User: The target is Stage III sporulation protein AH from Paraclostridium.

Target sequence: MFHIEIGNVEGRGYKEFIDLVTSLSDKFLLVERNDMRSSDNLINVLKKLESSLIEMKEQSEWPSAMLTESTAKVYYYKIDDNSKNVLKEEVDSLFSWEQPELPEDLCFINGDESWISTSSHEGYCDIISEDDYIIDSILRIEGVEKRFF

Starting nanobody, numbered sequentially along the chain: QVQLQESGGGLVQAGDSLRLSCAASGRTSSLSGMGWFRQAPGKEREFVAGIRLRSPVTHYADFVKGRFTISRDNVKNTVYLQMNSLKPEDTAVYYCAAREPGDKGSGQESIKYWGQGTQVTVSS

Predicted structure:
């Protein structure tokens, strides 16, 4: 099991990252924290994703975070043409998925396991895979760099 | 501003252990992660170990995995590097480094807080 951390990915590299990771994932999630404001843009983006929604759950934790005094709406999405387009076109960087302007903490799931977990506020993205070829493929994307803490 | 002070370096024999400490002072509540790099003479500075201060995540370079352990003391704002089974190849100056929340840079060139280093010398 390989575990790396990367920093922000922007521009063309971000679109390539999304193309690669969506091809290797069953679904993704985004989070709307109840203890933070949600802008009109955030609400509009959730509306654009509505047709791809699998379920919304009220949770106190998700792969990148745990809340001790509050809960969040965690939205689980299937990967299809609509959701891929929203991920690629609404932002130009991985860490732009940040409340209040957007739903936050983009995470990708394959089977029952999150293999990519992002904390936009903290500026990290964890990648866990059994396949070092996948890790190497991600690291070859323009603008992708390992981060160590 | 944050200041980092390393300690615990020294001269030891191969197979020995050392424990390095890095004490953070100043606006330490703003720190999100801390770690260790090392630089041997004539070589580039390289990552050794890192720890998140707000979640239980650690990272290790492949060459030290299993021999070194990074840990933290939340009360003292201090991180430790326990170095076991030391080899002559571990001889280097060890540097402490730290990041703040929202620092979205990736590589070591983006890290702004560094200690002055502590020498570790491992003789055969």
């Amino acid at each position: 099991m390989f575990h790396i951390e990367i920093g922000n990915v922007e521009g063309r590299g971000y679109k390539e990252f999304i193309d690669l990771v969506t091809s290797l994932s069953d679904k993704f999630l985004l989070v709307e924290r109840n203890d933070m404001r949600s802008s009109d843009n955030l609400i509009n983006v959730l509306k654009k994703l509505e047709s791809s929604l699998i379920e919304m759950k009220e949770q106190s934790e998700w792969p990148s975070a745990m809340l001790t005094e509050s809960t969040a709406k965690v939205y689980y999405y299937k990967i299809d043409d609509n959701s891929k387009n929203v991920l690629k076109e609404e932002v130009d960087s991985l860490f732009s998925w940040e409340q209040p302007e957007l739903p936050e903490d983009l995470c990708f799931i394959n089977g029952d396991e999150s293999w990519i977990s992002t904390s936009s506020h903290e500026g990290y993205c964890d990648i866990i895979s059994e396949d070092d070829y996948i890790i190497d493929s991600i690291l070859r994307i323009e603008g992708v760099e390992k981060r160590f803490f | 501003q944050v200041q980092l002070q390393e300690s615990g370096g020294g001269l030891v024999q191969a197979g020995d252990s050392l424990r390095l400490s890095c004490a953070a002072s100043g606006r330490t509540s703003s720190l999100s992660g801390m770690g260790w790099f090392r630089q041997a003479p004539g070589k580039e500075r390289e990552f050794v170990a890192g720890i998140r201060l707000r979640s239980p995540v650690t990272h290790y370079a492949d060459f030290v995995k299993g021999r070194f352990t990074i840990s933290r003391d939340n009360v003292k704002n201090t991180v430790y590097l326990q170095m076991n089974s030391l080899k002559p190849e571990d001889t280097a100056v060890y540097y402490c480094a730290a990041r703040e929340p929202g620092d979205k840079g990736s590589g070591q060139e983006s890290i702004k807080y560094w200690g002055q280093g502590t020498q570790v010398t491992v003789s055969s």

Reply: All structures and outcomes here are computed predictions, with no experimental check.

User: What happens with Pro101 to Ile, Ser106 to Ala and Gln108 to Glu in the binder's CDR3?

Reply: Together they are predicted to strengthen binding, so this candidate becomes the incumbent, the design that further substitutions build on. Ala106 still rests against target Glu145 but loses serine's hydrogen bond to the target's Gly7 backbone. Binder position 101 only grazes the target and 108 makes no lasting contact, before or after. These contacts don't explain the gain.

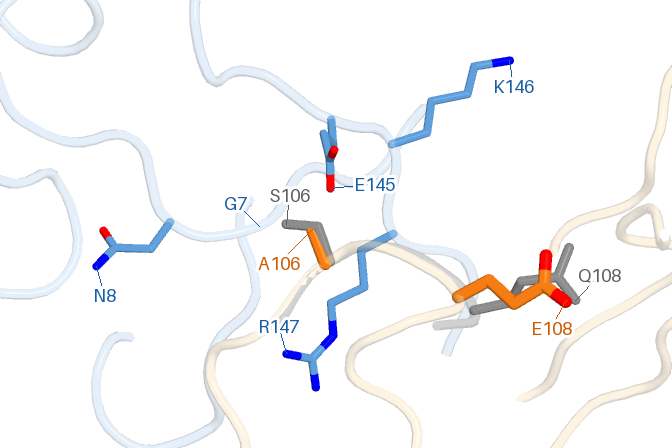
Ser106 to Ala and Gln108 to Glu, with old side chains gray, new ones orange, and target residues including Gly7 and Glu145 blue. Each close-up shows one of several predicted models, with close polar atoms joined by dashes; the discussion ignores those that don't recur across predictions.

User: What about Arg52 to Tyr and His59 to Leu in CDR2, with Asp103 to Leu in CDR3?

Reply: This candidate is expected to be a far weaker binder, and it cannot be placed reliably. In the incumbent, Arg52 forms salt bridges with target Glu5 and Asp126, His59 hydrogen-bonds to that same glutamate, and the Asp103 backbone bonds to target Arg147. Removing the acidic patch's polar partners may be the problem.

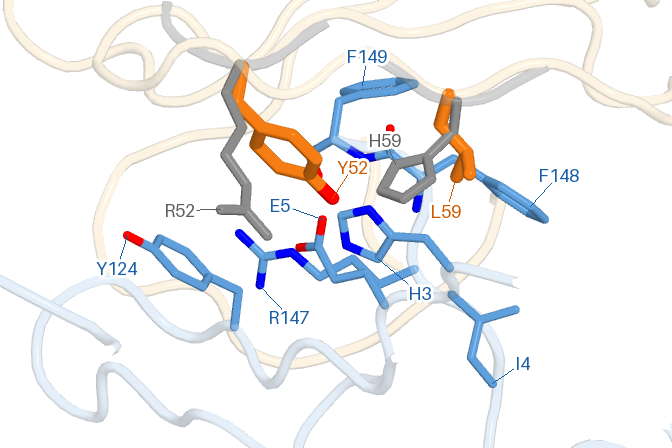
His59 to Leu and Arg52 to Tyr, overlaid on the earlier pose near target Ile4, Glu5 and Tyr124.

User: And Arg99 to Asn, in CDR3?

Reply: It is predicted to bind worse. Like arginine, asparagine lies against target Phe149 and hydrogen-bonds to its backbone, and it removes a positive charge near target Arg147. Elsewhere, binder Phe37 replaces His59 against target Phe148. Nothing here clearly accounts for the decline.

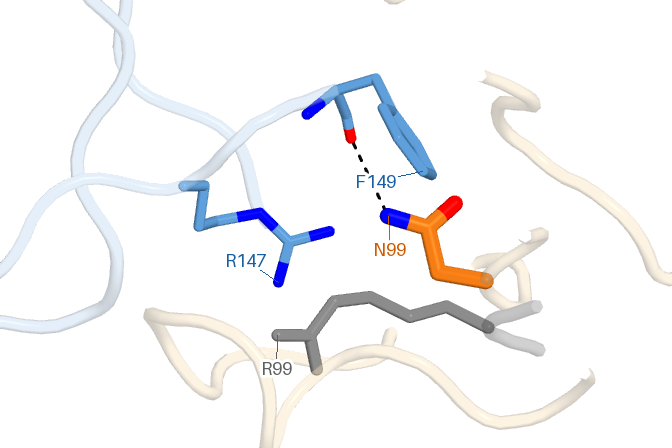
Arg99 to Asn beside target Arg147 and Phe149.

User: How does Arg99 to Trp fare?

Reply: Binding is predicted to weaken greatly. Tryptophan touches target Phe149 without the backbone hydrogen bond. The nanobody shifts, perhaps to fit the bulky ring, and binder Arg52 and His59 lose their bonds to target Asp126 and Glu5, respectively.

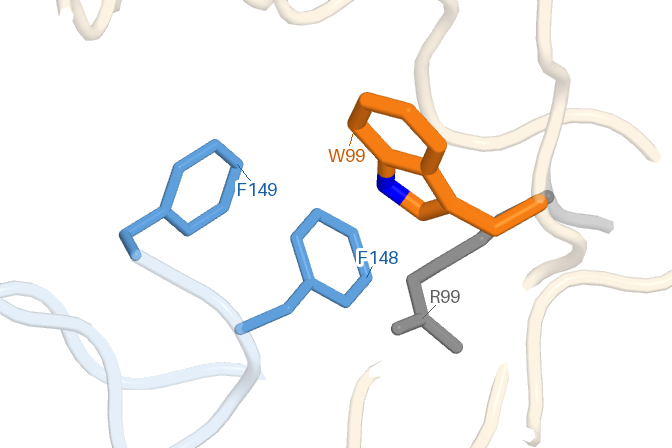
Arg99 to Trp near target Phe148 and Phe149, with the old binder overlaid on the new pose.

User: What does Ile111 to Thr do, further along CDR3?

Reply: It makes the nanobody much less likely to bind, by the model. Threonine still meets target Phe149, but binder Ala97 loses its packing there, and binder Gly105 loses its bond to target Arg147. A smaller, polar side chain probably makes a poorer wall around the aromatic ring.

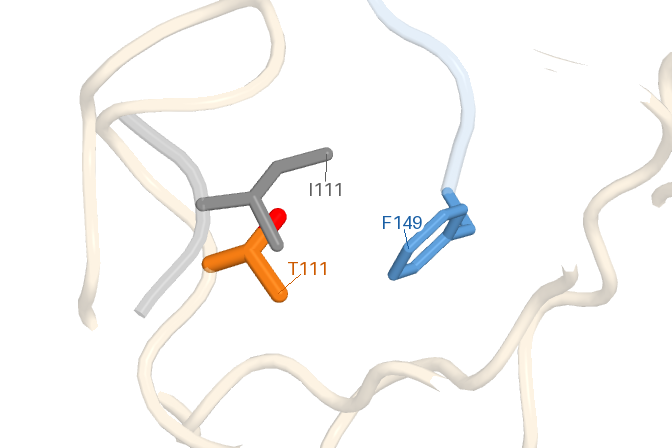
Ile111 to Thr beside target Phe149.

User: What about Gly33 to Val, in CDR1?

Reply: This is predicted to diminish binding sharply. Glycine only brushes target Phe149, whereas valine presses against it and the pose moves. Binder Arg52 trades target Asp126 for Glu122, and binder His59 leaves target Ile4 and Phe148. There seems to be little room for a side chain here.

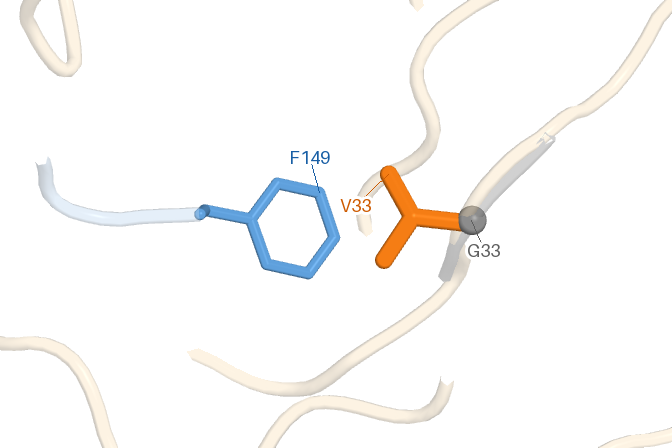
Gly33 to Val near target Phe149, with the old binder overlaid on the new pose.

User: And Asp103 to Asn, in CDR3?

Reply: It is predicted to boost binding, and this candidate becomes the incumbent. Position 103 keeps its backbone hydrogen bond to target Arg147, while binder Arg99 now lies against that arginine and bonds to its backbone. Binder Phe37 replaces His59 against target Phe148, and some packing by binder Ala97 and Lys104 is lost. The neutral amide may act indirectly, letting the loop settle differently.

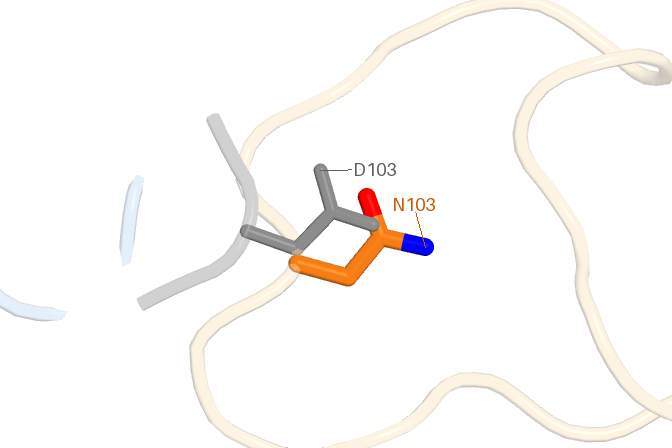
Asp103 to Asn, with no target residue close enough to be drawn.

User: What comes of Arg52 to Ile, in CDR2?

Reply: A much weaker binder is expected. Isoleucine touches target Glu5 and Phe149, but cannot reproduce arginine's salt bridges to target Glu5 and Asp126. Those acidic strand residues appear to need a positive partner more than hydrophobic contact.

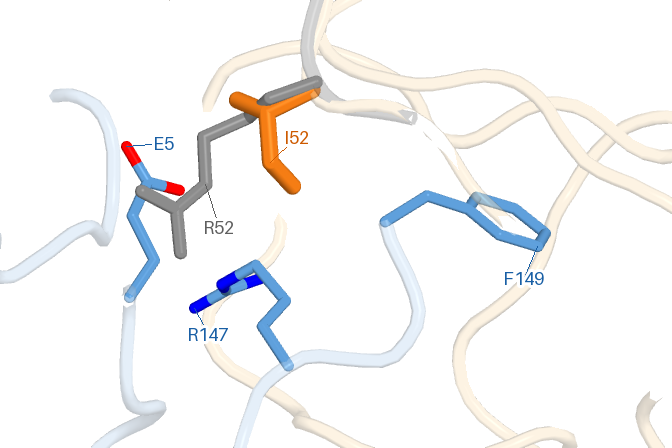
Arg52 to Ile near target Glu5, Arg147 and Phe149, with the old binder overlaid on the new pose.

User: How about Gly33 to Leu in CDR1, with Gly105 to Asp and Ala106 to Ser in CDR3?

Reply: The candidate is predicted to bind far worse. In a shifted pose, Leu33 meets target Phe148, position 105 loses its backbone bond to target Arg147, and position 106 moves from target Glu145 to Arg147. Crowding at 33 would fit the valine result, though the three effects cannot be separated.

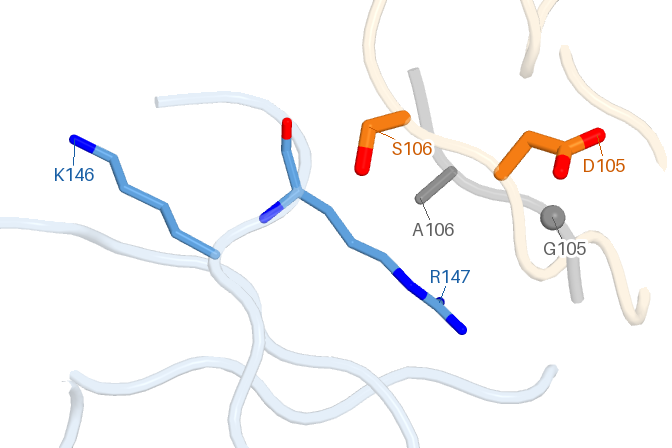
Ala106 to Ser and Gly105 to Asp near target Lys146 and Arg147, with the old binder overlaid on the new pose.

User: What about Ala97 to Val, Lys104 to Tyr and Gly107 to Arg, all in CDR3?

Reply: By the model, binding is far less likely, and no dependable pose emerges. The incumbent's Lys104 forms a salt bridge with target Glu98, Gly107 pairs backbone to backbone with target Lys146, and Ala97 skims target Phe149. Either the lost salt bridge or the added bulk could be responsible.

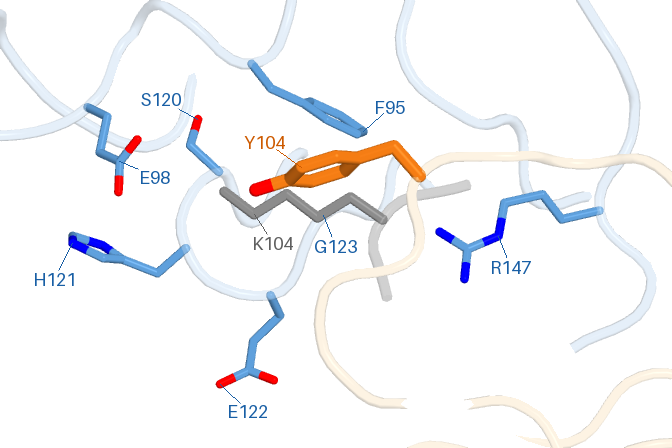
Lys104 to Tyr among target residues including Glu98, Ser120 and Gly123.

User: And His59 to Tyr in CDR2, with Arg99 to Lys and Gly105 to Pro in CDR3?

Reply: These are predicted to weaken binding severely, leaving the pose uncertain. In the incumbent, His59 hydrogen-bonds to target Glu5, Arg99 to the backbone of target Arg147 and Phe149, and Gly105 to target Arg147. Lysine has fewer hydrogen-bonding options than arginine, and proline constrains the backbone, but no single substitution can be blamed.

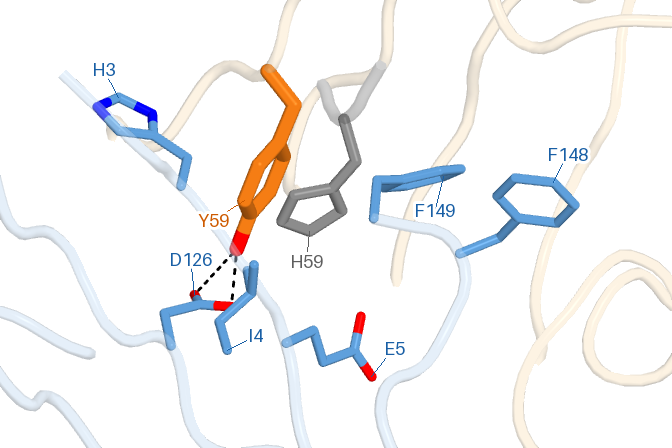
His59 to Tyr near target His3, Ile4 and Glu5.

User: What does Arg99 to Thr do?

Reply: It is expected to give a far weaker binder. Threonine keeps contact with target Phe149 but loses the hydrogen bonds to the backbone of target Arg147 and Phe149. Those bonds seem to matter: asparagine, which retains the Phe149 bond, suffers less than threonine or tryptophan.

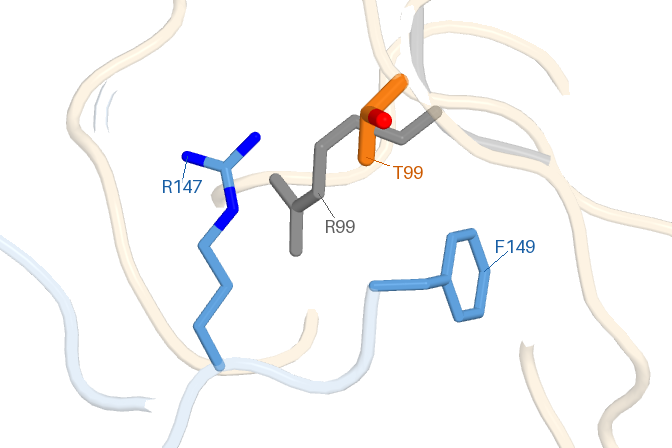
Arg99 to Thr beside target Arg147 and Phe149.

User: How does Val57 to Lys fare, in CDR2?

Reply: Predicted binding is essentially unchanged, and the incumbent stays. Valine grazes target His3, and lysine adds only glancing contact with target Asp126 and Ile128, while binder Ser55 gains a hydrogen bond to target Tyr124. The position probably lies too near the rim for this substitution to matter.

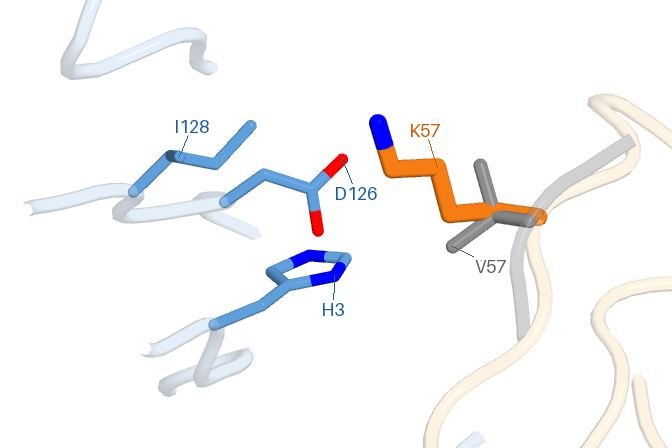
Val57 to Lys near target His3, Asp126 and Ile128.

User: What about Gly35 to Thr, in CDR1?

Reply: The nanobody is predicted to bind much worse and has no trustworthy placement. Gly35 sits just within reach of target Phe149, so a branched side chain plausibly takes space that the ring needs.

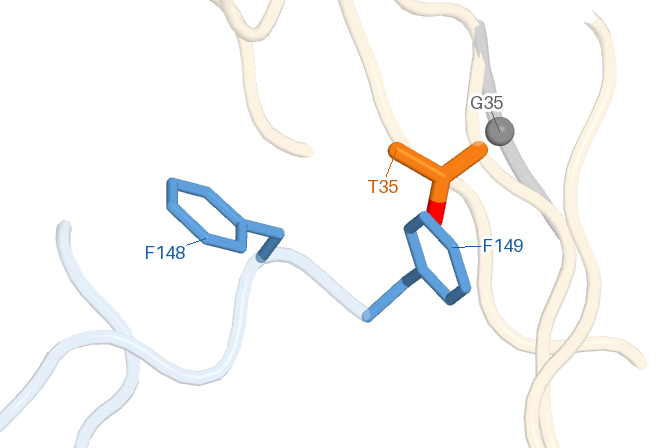
Gly35 to Thr, overlaid on the earlier pose near target Phe148 and Phe149.

User: And Ala106 to Asp, in CDR3?

Reply: That is predicted to diminish binding greatly. Alanine rests against target Glu145, so aspartate would put one negative charge beside another. Repulsion is a reasonable guess, although there is no reliable pose to confirm it.

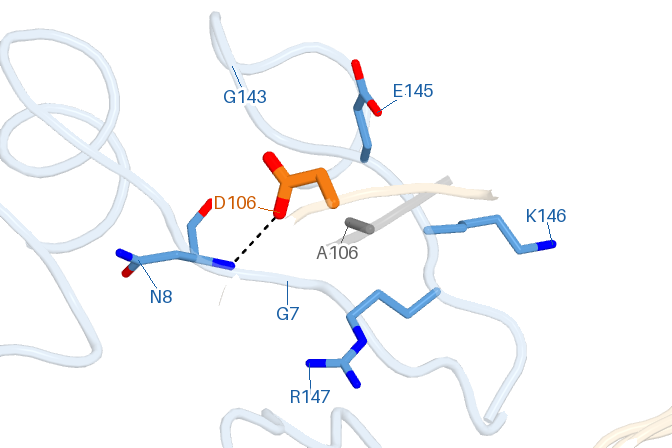
Ala106 to Asp near target Gly7, Glu145 and Lys146.

User: What happens with Gly35 to Trp in CDR1, plus Arg99 to Tyr and Gly107 to Tyr in CDR3?

Reply: This candidate is far less likely to bind, by the model, and its position is unresolved. Large rings replace glycines next to target Phe149 and Lys146, and the arginine that bonds to the target's backbone is gone. Crowding and lost hydrogen bonds may both contribute.

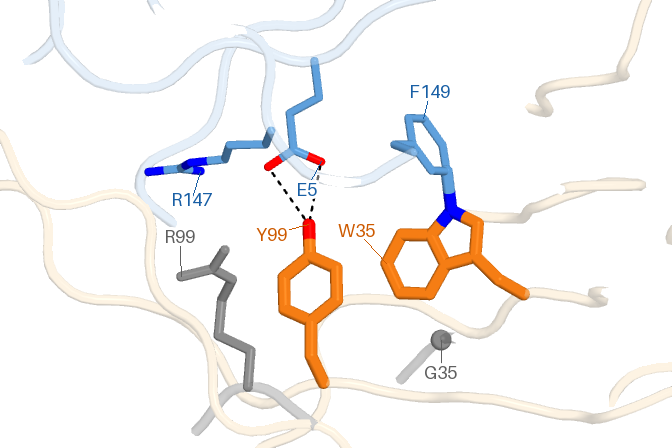
Arg99 to Tyr and Gly35 to Trp near target Glu5, Arg147 and Phe149.

User: Which design is best overall?

Reply: The incumbent carrying Pro101 to Ile, Asp103 to Asn, Ser106 to Ala and Gln108 to Glu is predicted to bind far better than the starting nanobody, and its interface is modelled with confidence.

Final sequence: QVQLQESGGGLVQAGDSLRLSCAASGRTSSLSGMGWFRQAPGKEREFVAGIRLRSPVTHYADFVKGRFTISRDNVKNTVYLQMNSLKPEDTAVYYCAAREIGNKGAGEESIKYWGQGTQVTVSS

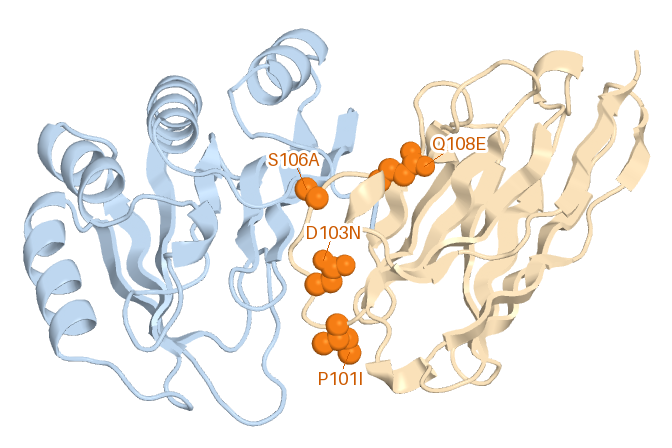
The whole final complex, with the target pale blue, the binder pale orange, and side chains that differ from the start as orange spheres.

User: What does this target want from a binder?

Reply: The predictions favor a roomy hydrophobic pocket for the target's terminal Phe148 and Phe149, lined by the binder's framework Phe37 and Phe47 and its CDR3 Ile111. Glycines at binder positions 33 and 35 seem to keep that space open.

Around the pocket, they favor polar partners for the target's acidic residues: binder Arg52 for Glu5 and Asp126, binder His59 for Glu5, and binder Lys104 for Glu98. Of these, only Arg52 is substituted on its own.

In CDR3, they favor Arg99 for reaching the target's backbone despite the nearby positive charge, and neutral asparagine over aspartate at 103. The binder's small Gly105, Ala106 and Gly107 lie close along target Glu145 to Arg147.

The predictions argue against bulk at binder positions 33 and 35, a small polar residue at 111, a negative charge at 106, and giving up either Arg52 or Arg99.